Biochemist: The target is a DUF86 domain-containing protein, possibly just one domain of it: MPRDARAYLADAIEACDAIVAAVEELDFQTYQGTRLVRSSVEREFILIGEALLVLSRVSEDIFASITQSRRIVDFRNQLTHQYPTVDDAIVWAIIEHDVPVLRTLTAP

The starting design is a nanobody, numbered sequentially rather than by an antibody scheme: EVQLVESGGGLVQAGGSLRLSCAASGSISSIYLMGWYRQAPGKQRVVVASIFDSGGTRYSNSVKGRFTISRDNAKNTVYLQMNSLKPEDTAVYYCWLISDDLKRYWGQGTQVTVSS

How does it sit?

Structural biologist: Against a mostly helical surface. In CDR1, Y32 lies against target R71 and H97 and hydrogen-bonds to D98 and the backbone of A93. CDR2 gathers around target H97, while CDR3 reaches from R71 across F75, I90 and I94 to D87 in a loop. Framework Q44 hydrogen-bonds to target Q29. All structures and outcomes here are computed, with no experimental check.

Biochemist: The first trial is I98T+D101N, in CDR3. What do the original residues touch?

Structural biologist: I98 packs against target I90, and the backbone of D101 hydrogen-bonds to target Q78. Predicted affinity falls sharply, and the variant has no reliable placement. Polar threonine may suit I90 poorly, but the lost charge at 101 could also matter.

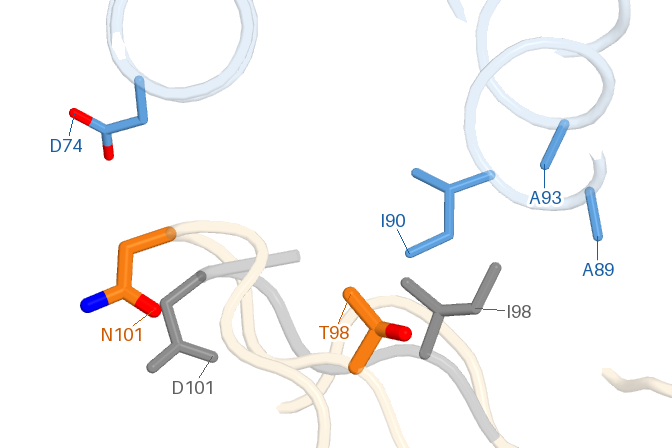
I98T+D101N near target I90 and A93, with old side chains gray, new ones orange and target residues blue. In every panel, a dashed line is a polar contact in that particular model; the discussion ignores those that don't recur across predictions.

Biochemist: What about Y32R+R58Y?

Structural biologist: Y32 makes the contacts I described, and R58 in CDR2 hydrogen-bonds to the backbone of target E96. The pair is far inferior by the score, with no trustworthy pose. Arginine at 32 would bring positive charge near target R71, a possible cause, though neither substitution is tested alone.

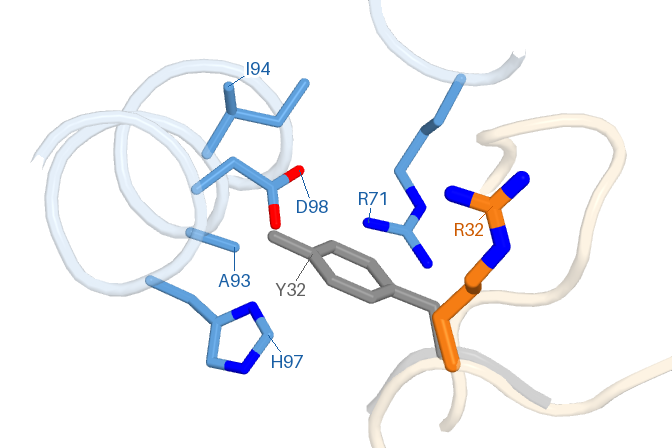
Y32R overlaid on the earlier pose, near target R71, H97 and D98.

Biochemist: And S54D+G55D+R58K+R104E?

Structural biologist: In CDR2, S54 hydrogen-bonds to target H97, G55 has no stable contact, and R58 bonds to E96. R104 in CDR3 forms a salt bridge with target D87 and touches A89. The set is predicted to strengthen binding and becomes the best design so far. D54 keeps the H97 bond, D55 stays free, and K58 rests against E96. E104 packs against target I90 and D87, despite sharing the latter's charge. No single substitution can take the credit.

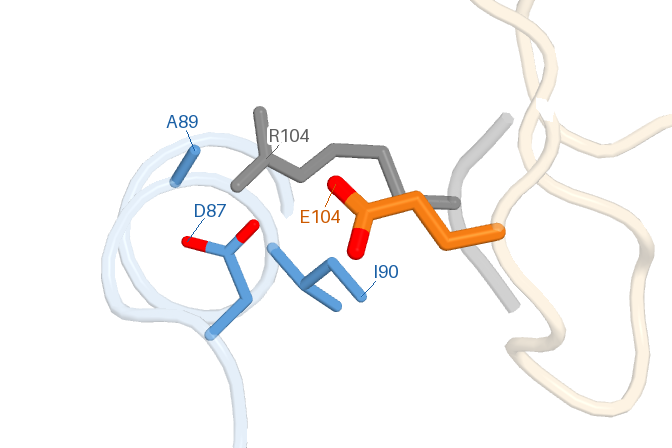
R104E beside target D87, A89 and I90.

Biochemist: Building on that, Y32K+L33K+D100E+E104D?

Structural biologist: Y32 bonds to target D98 and A93, neighboring L33 grazes A93, D100 in CDR3 pairs with R71, and E104 lies against D87 and I90. Predicted affinity falls a long way, leaving no credible pose. Trading an aromatic ring and a leucine for two lysines may strip away useful packing, although both acids change length too.

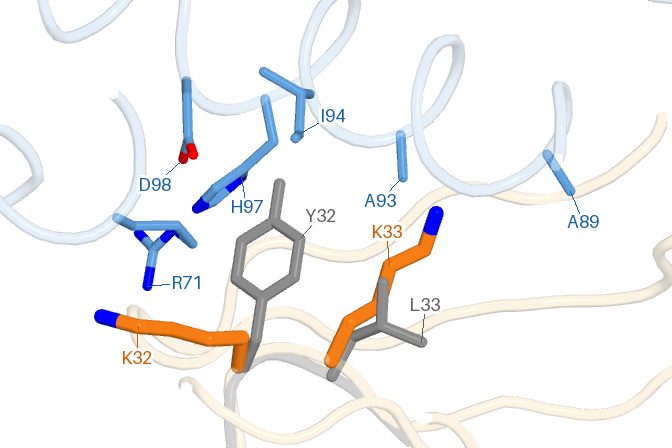
Y32K+L33K overlaid on the earlier pose, near target R71, A93 and D98.

Biochemist: What does I98L do alone?

Structural biologist: I98 rests on target I90. The variant is superior by the score and is carried forward. Leucine keeps that contact, while the nanobody's W96 gains I90 and Y32 regains target H97. Y32 also loses target A93 and I94, and D53 loses its salt bridge to R71. Moving the side-chain branch probably lets this hydrophobic patch settle differently.

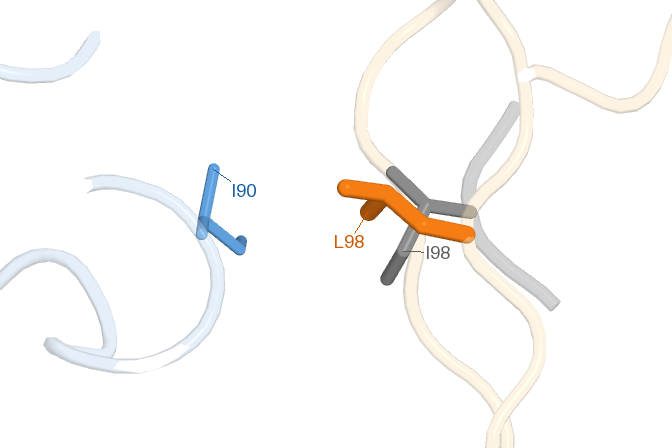
I98L beside target I90.

Biochemist: Next is K103G, in CDR3.

Structural biologist: K103 has no lasting contact with the target. The substitution is predicted to weaken binding greatly, and no dependable pose emerges. The contacts don't explain this; glycine may loosen the loop that positions the neighboring L102 and E104.

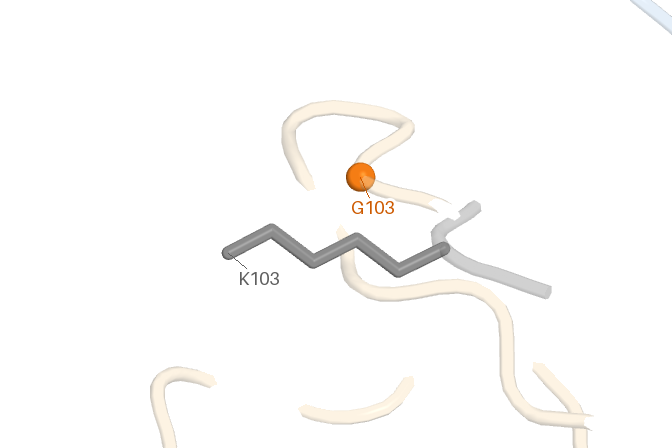
K103G, with no target residue close enough to draw.

Biochemist: How about Y32H+D100T+L102Q+E104L?

Structural biologist: Y32 bonds to target D98, D100 pairs with R71, L102 in CDR3 nestles among R71, F75, Q78 and I94, and E104 meets D87 and I90. This variant is much inferior by the score and cannot be placed with confidence. Threonine cannot form the salt bridge, and glutamine would put a polar group against hydrophobic residues, but the blame cannot be divided.

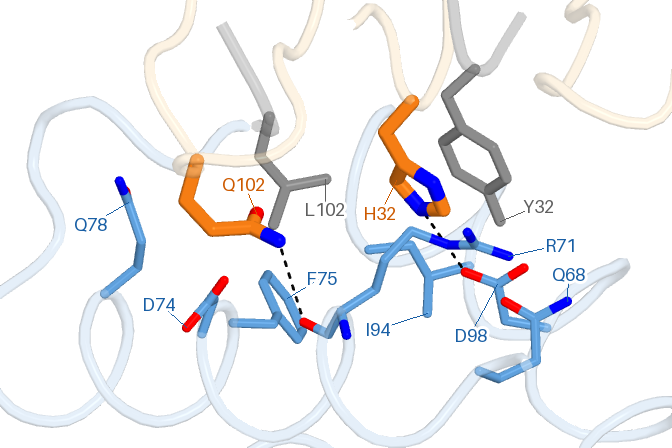
L102Q+Y32H near target R71, F75, Q78 and D98.

Biochemist: And reversing a charge with K58E?

Structural biologist: K58 lies against target E96. Predicted affinity falls, so lysine stays. Glutamate still touches E96, now pairing two negative charges, and L102 loses target I94. Repulsion is the likely cost.

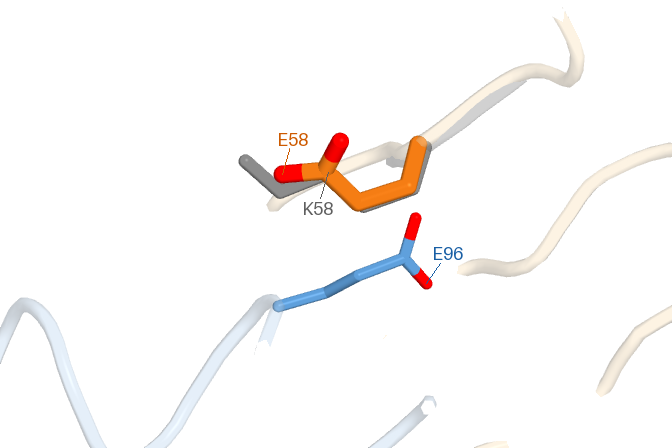
K58E beside target E96.

Biochemist: What happens with D53Y+G56S, both in CDR2?

Structural biologist: By now D53 only brushes target H97, and G56 has no regular partner. Predicted affinity rises, making this the best design so far. Y53 packs against H97, and S56 just reaches it. An aromatic ring against histidine is a plausible gain, though serine could also contribute by restraining the loop.

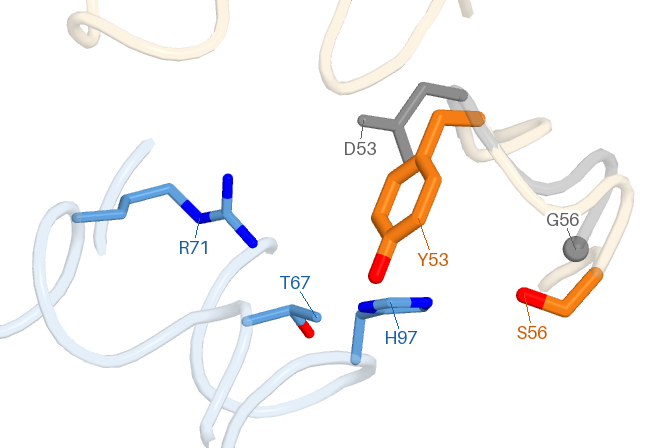
D53Y+G56S near target T67, R71 and H97.

Biochemist: Then K58E+K103G together?

Structural biologist: K58 still meets target E96, and K103 still has no steady partner. The combination is predicted to weaken binding severely, with no convincing pose. That resembles K103G alone, so the revised CDR2 does not rescue this pair.

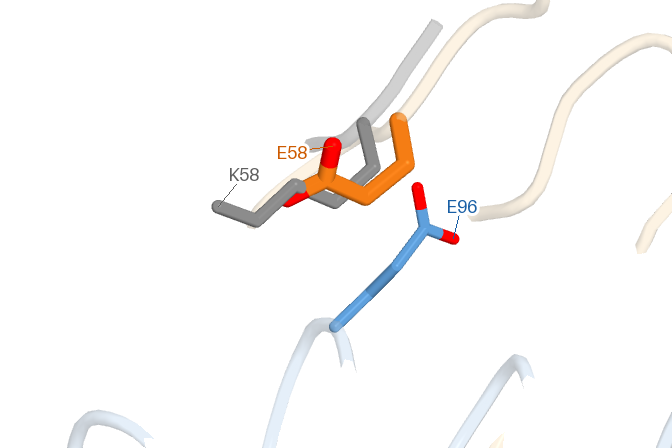
K58E near target E96.

Biochemist: What about E104R, restoring the original residue?

Structural biologist: E104 sits against target I90 and the like-charged D87. The reversal is inferior by the score. Arginine restores the salt bridge to D87 but lacks the I90 contact, while L102 picks up target D74. Packing on I90 might matter more than pairing charges, though the contacts don't settle it. A salt bridge alone is no guarantee of a better design.

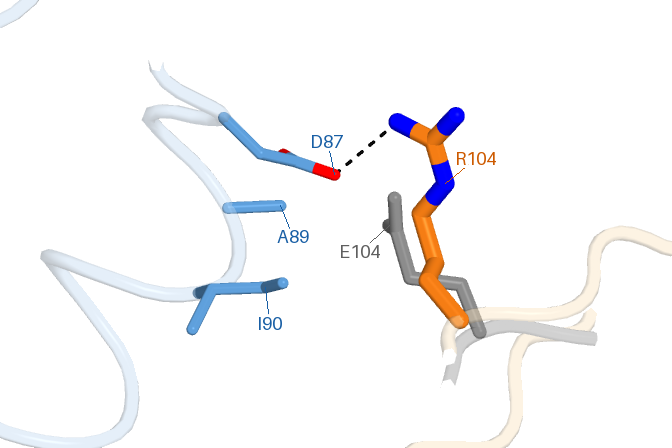
E104R beside target D87, A89 and I90.

Biochemist: Now D54A+D100E+D101I+E104H?

Structural biologist: D54 hydrogen-bonds to target H97, D100 pairs with R71, D101 skims Q78, and E104 touches D87 and I90. Predicted affinity falls steeply. The three new CDR3 residues keep the same partners, but A54 loses H97, Y53 slips off it too, and Y32 stops packing against target D98. The loosened hold on H97 is a reasonable suspect, though removing three negative charges could also count.

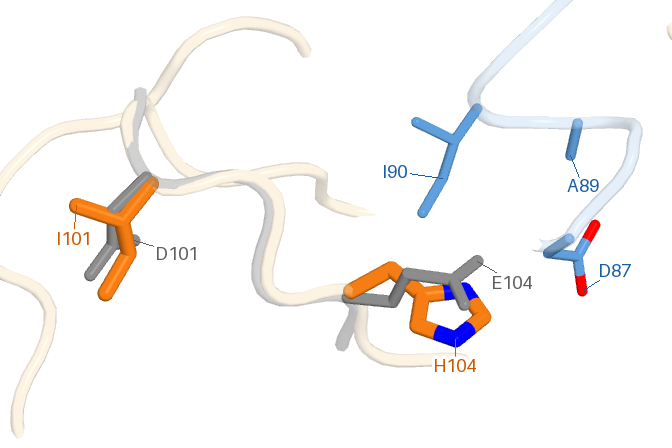
E104H+D101I near target D87, A89 and I90.

Biochemist: And L33A, in CDR1?

Structural biologist: L33 makes only glancing contact with target A93. The substitution is predicted to strengthen binding and joins the best design so far. Alanine has no steady contact, but L102 gains target D74 and framework W106 gains A89, while W96 leaves I90. Removing bulk may let the surrounding residues seat better.

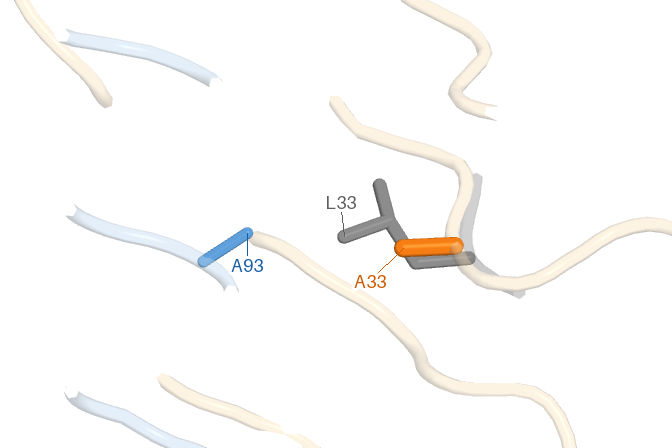
L33A near target A93.

Biochemist: What of Y53R+E104I?

Structural biologist: Y53 packs against target H97, and E104 against D87 and I90. The pair is inferior by the score. R53 gives up H97 and approaches the positive target R71, where repulsion seems likely. I104 keeps only I90. Y32 regains target A93 and H97, but W96 loses A89 and A93, and framework R45 loses its backbone bond to target Q32. Either substitution could be responsible.

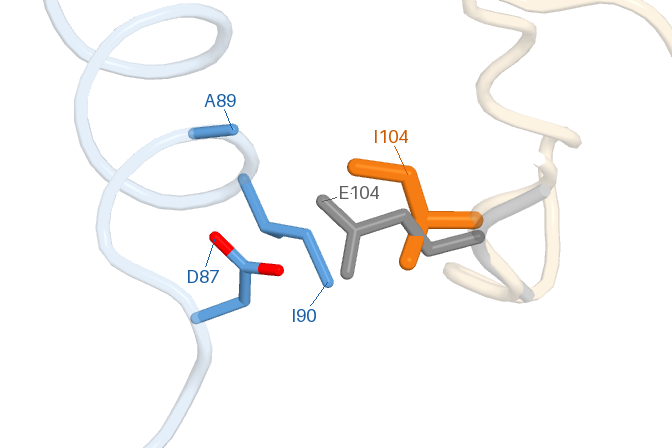
E104I beside target D87, A89 and I90.

Biochemist: How does F52V+W96F fare?

Structural biologist: F52 in CDR2 covers target A93 and H97, and W96 in CDR3 covers A89 and A93. Predicted affinity falls drastically, and the placement becomes unreliable. The target's small alanines leave room for large rings, so shrinking both side chains probably leaves that space unfilled.

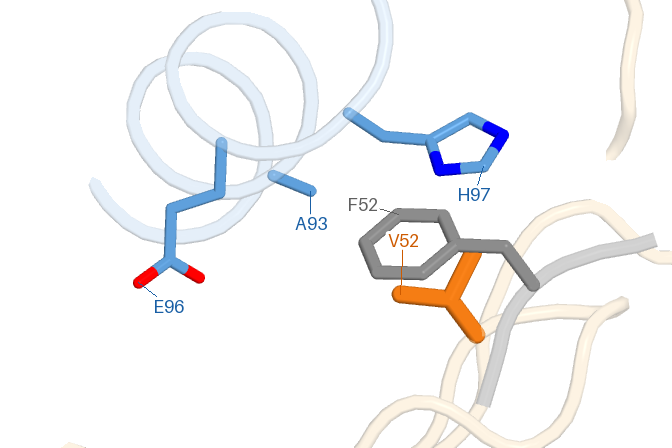
F52V near target A93, E96 and H97.

Biochemist: And D54Y+S56A+K58R+E104F?

Structural biologist: D54 bonds to target H97, S56 brushes it, K58 meets E96, and E104 lies by D87 and I90. By the score this is far inferior, with no well-defined pose. Two new rings could crowd the interface, and the H97 bond may be lost, but these causes cannot be separated.

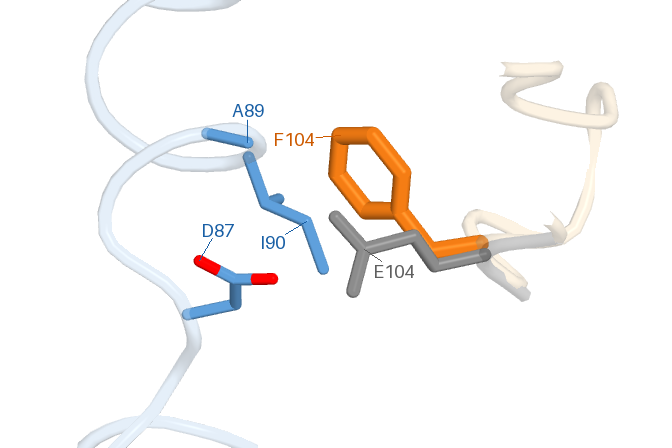
E104F overlaid on the earlier pose, near target D87, A89 and I90.

Biochemist: What about F52L by itself?

Structural biologist: F52 spans target A93 and H97. Leucine there is predicted to weaken binding substantially. It reaches only H97, and D54 loses both its packing and its hydrogen bond to that histidine. The ring seems to fill the space over A93 and position CDR2, which would also fit the result with valine.

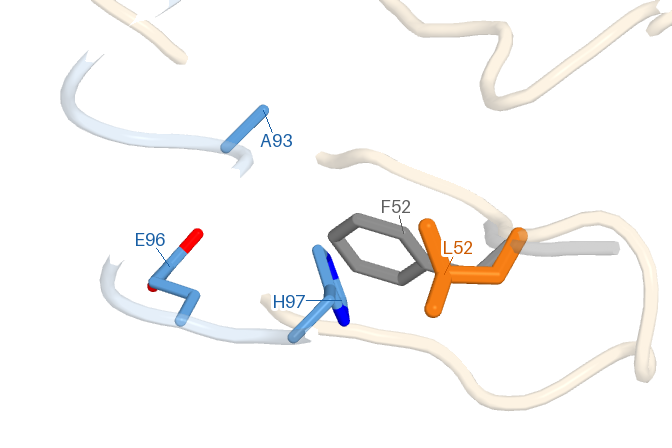
F52L near target A93, E96 and H97.

Biochemist: And Y32H+L98F+L102Y+E104R?

Structural biologist: Y32 touches target R71 and D98, L98 touches I90, L102 lies among R71, D74, F75 and Q78, and E104 meets D87 and I90. Predicted affinity falls heavily. The pose shifts: H32 bonds to target R71 and D98, F98 spreads across F75, I90 and I94, and R104 pairs with D87. However, Y102 leaves R71 and F75, and framework Y37 and V46 lose target F28. The larger CDR3 side chains may lever the framework away, offsetting their new contacts.

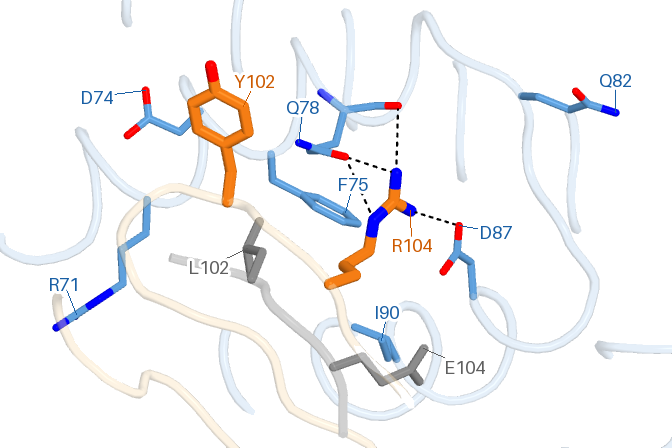
L102Y+E104R near target R71, F75, Q78 and D87.

Biochemist: Which design comes out best overall?

Structural biologist: The one carrying L33A+D53Y+S54D+G55D+G56S+R58K+I98L+R104E. It is far superior to the start by the score, and its interface is predicted with confidence: EVQLVESGGGLVQAGGSLRLSCAASGSISSIYAMGWYRQAPGKQRVVVASIFYDDSTKYSNSVKGRFTISRDNAKNTVYLQMNSLKPEDTAVYYCWLLSDDLKEYWGQGTQVTVSS

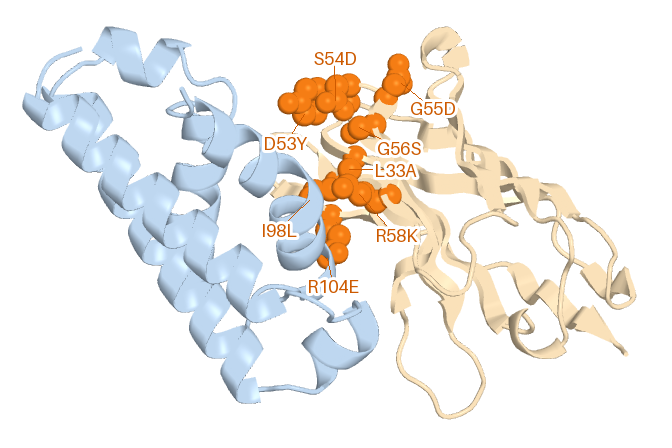
The final complex, with the target pale blue, the nanobody pale orange and side chains that differ from the start as orange spheres.

Biochemist: So what does this target want from a binder?

Structural biologist: The predictions favor surrounding target H97 with an aromatic F52, supported by Y53 and a hydrogen-bonding D54. They favor hydrophobic cover along the helices: W96 over target A89 and A93, leucine at 98 on I90, and L102 against F75. Framework Y37, V46 and V47 cover target F28. The best design also keeps Y32 bonded to target D98 and D100 paired with R71, although neither is changed alone. Position 33 does better with alanine than leucine, 58 with lysine than glutamate, and 104 with glutamate than arginine, despite nearby target D87.

The predictions argue against an acid facing target E96, a smaller aliphatic residue at 52, and glycine at 103, even without a target contact there. Less certainly, since the evidence comes from combined substitutions, they discourage positive charges near target R71 and polar or bulkier replacements for the CDR3 leucines.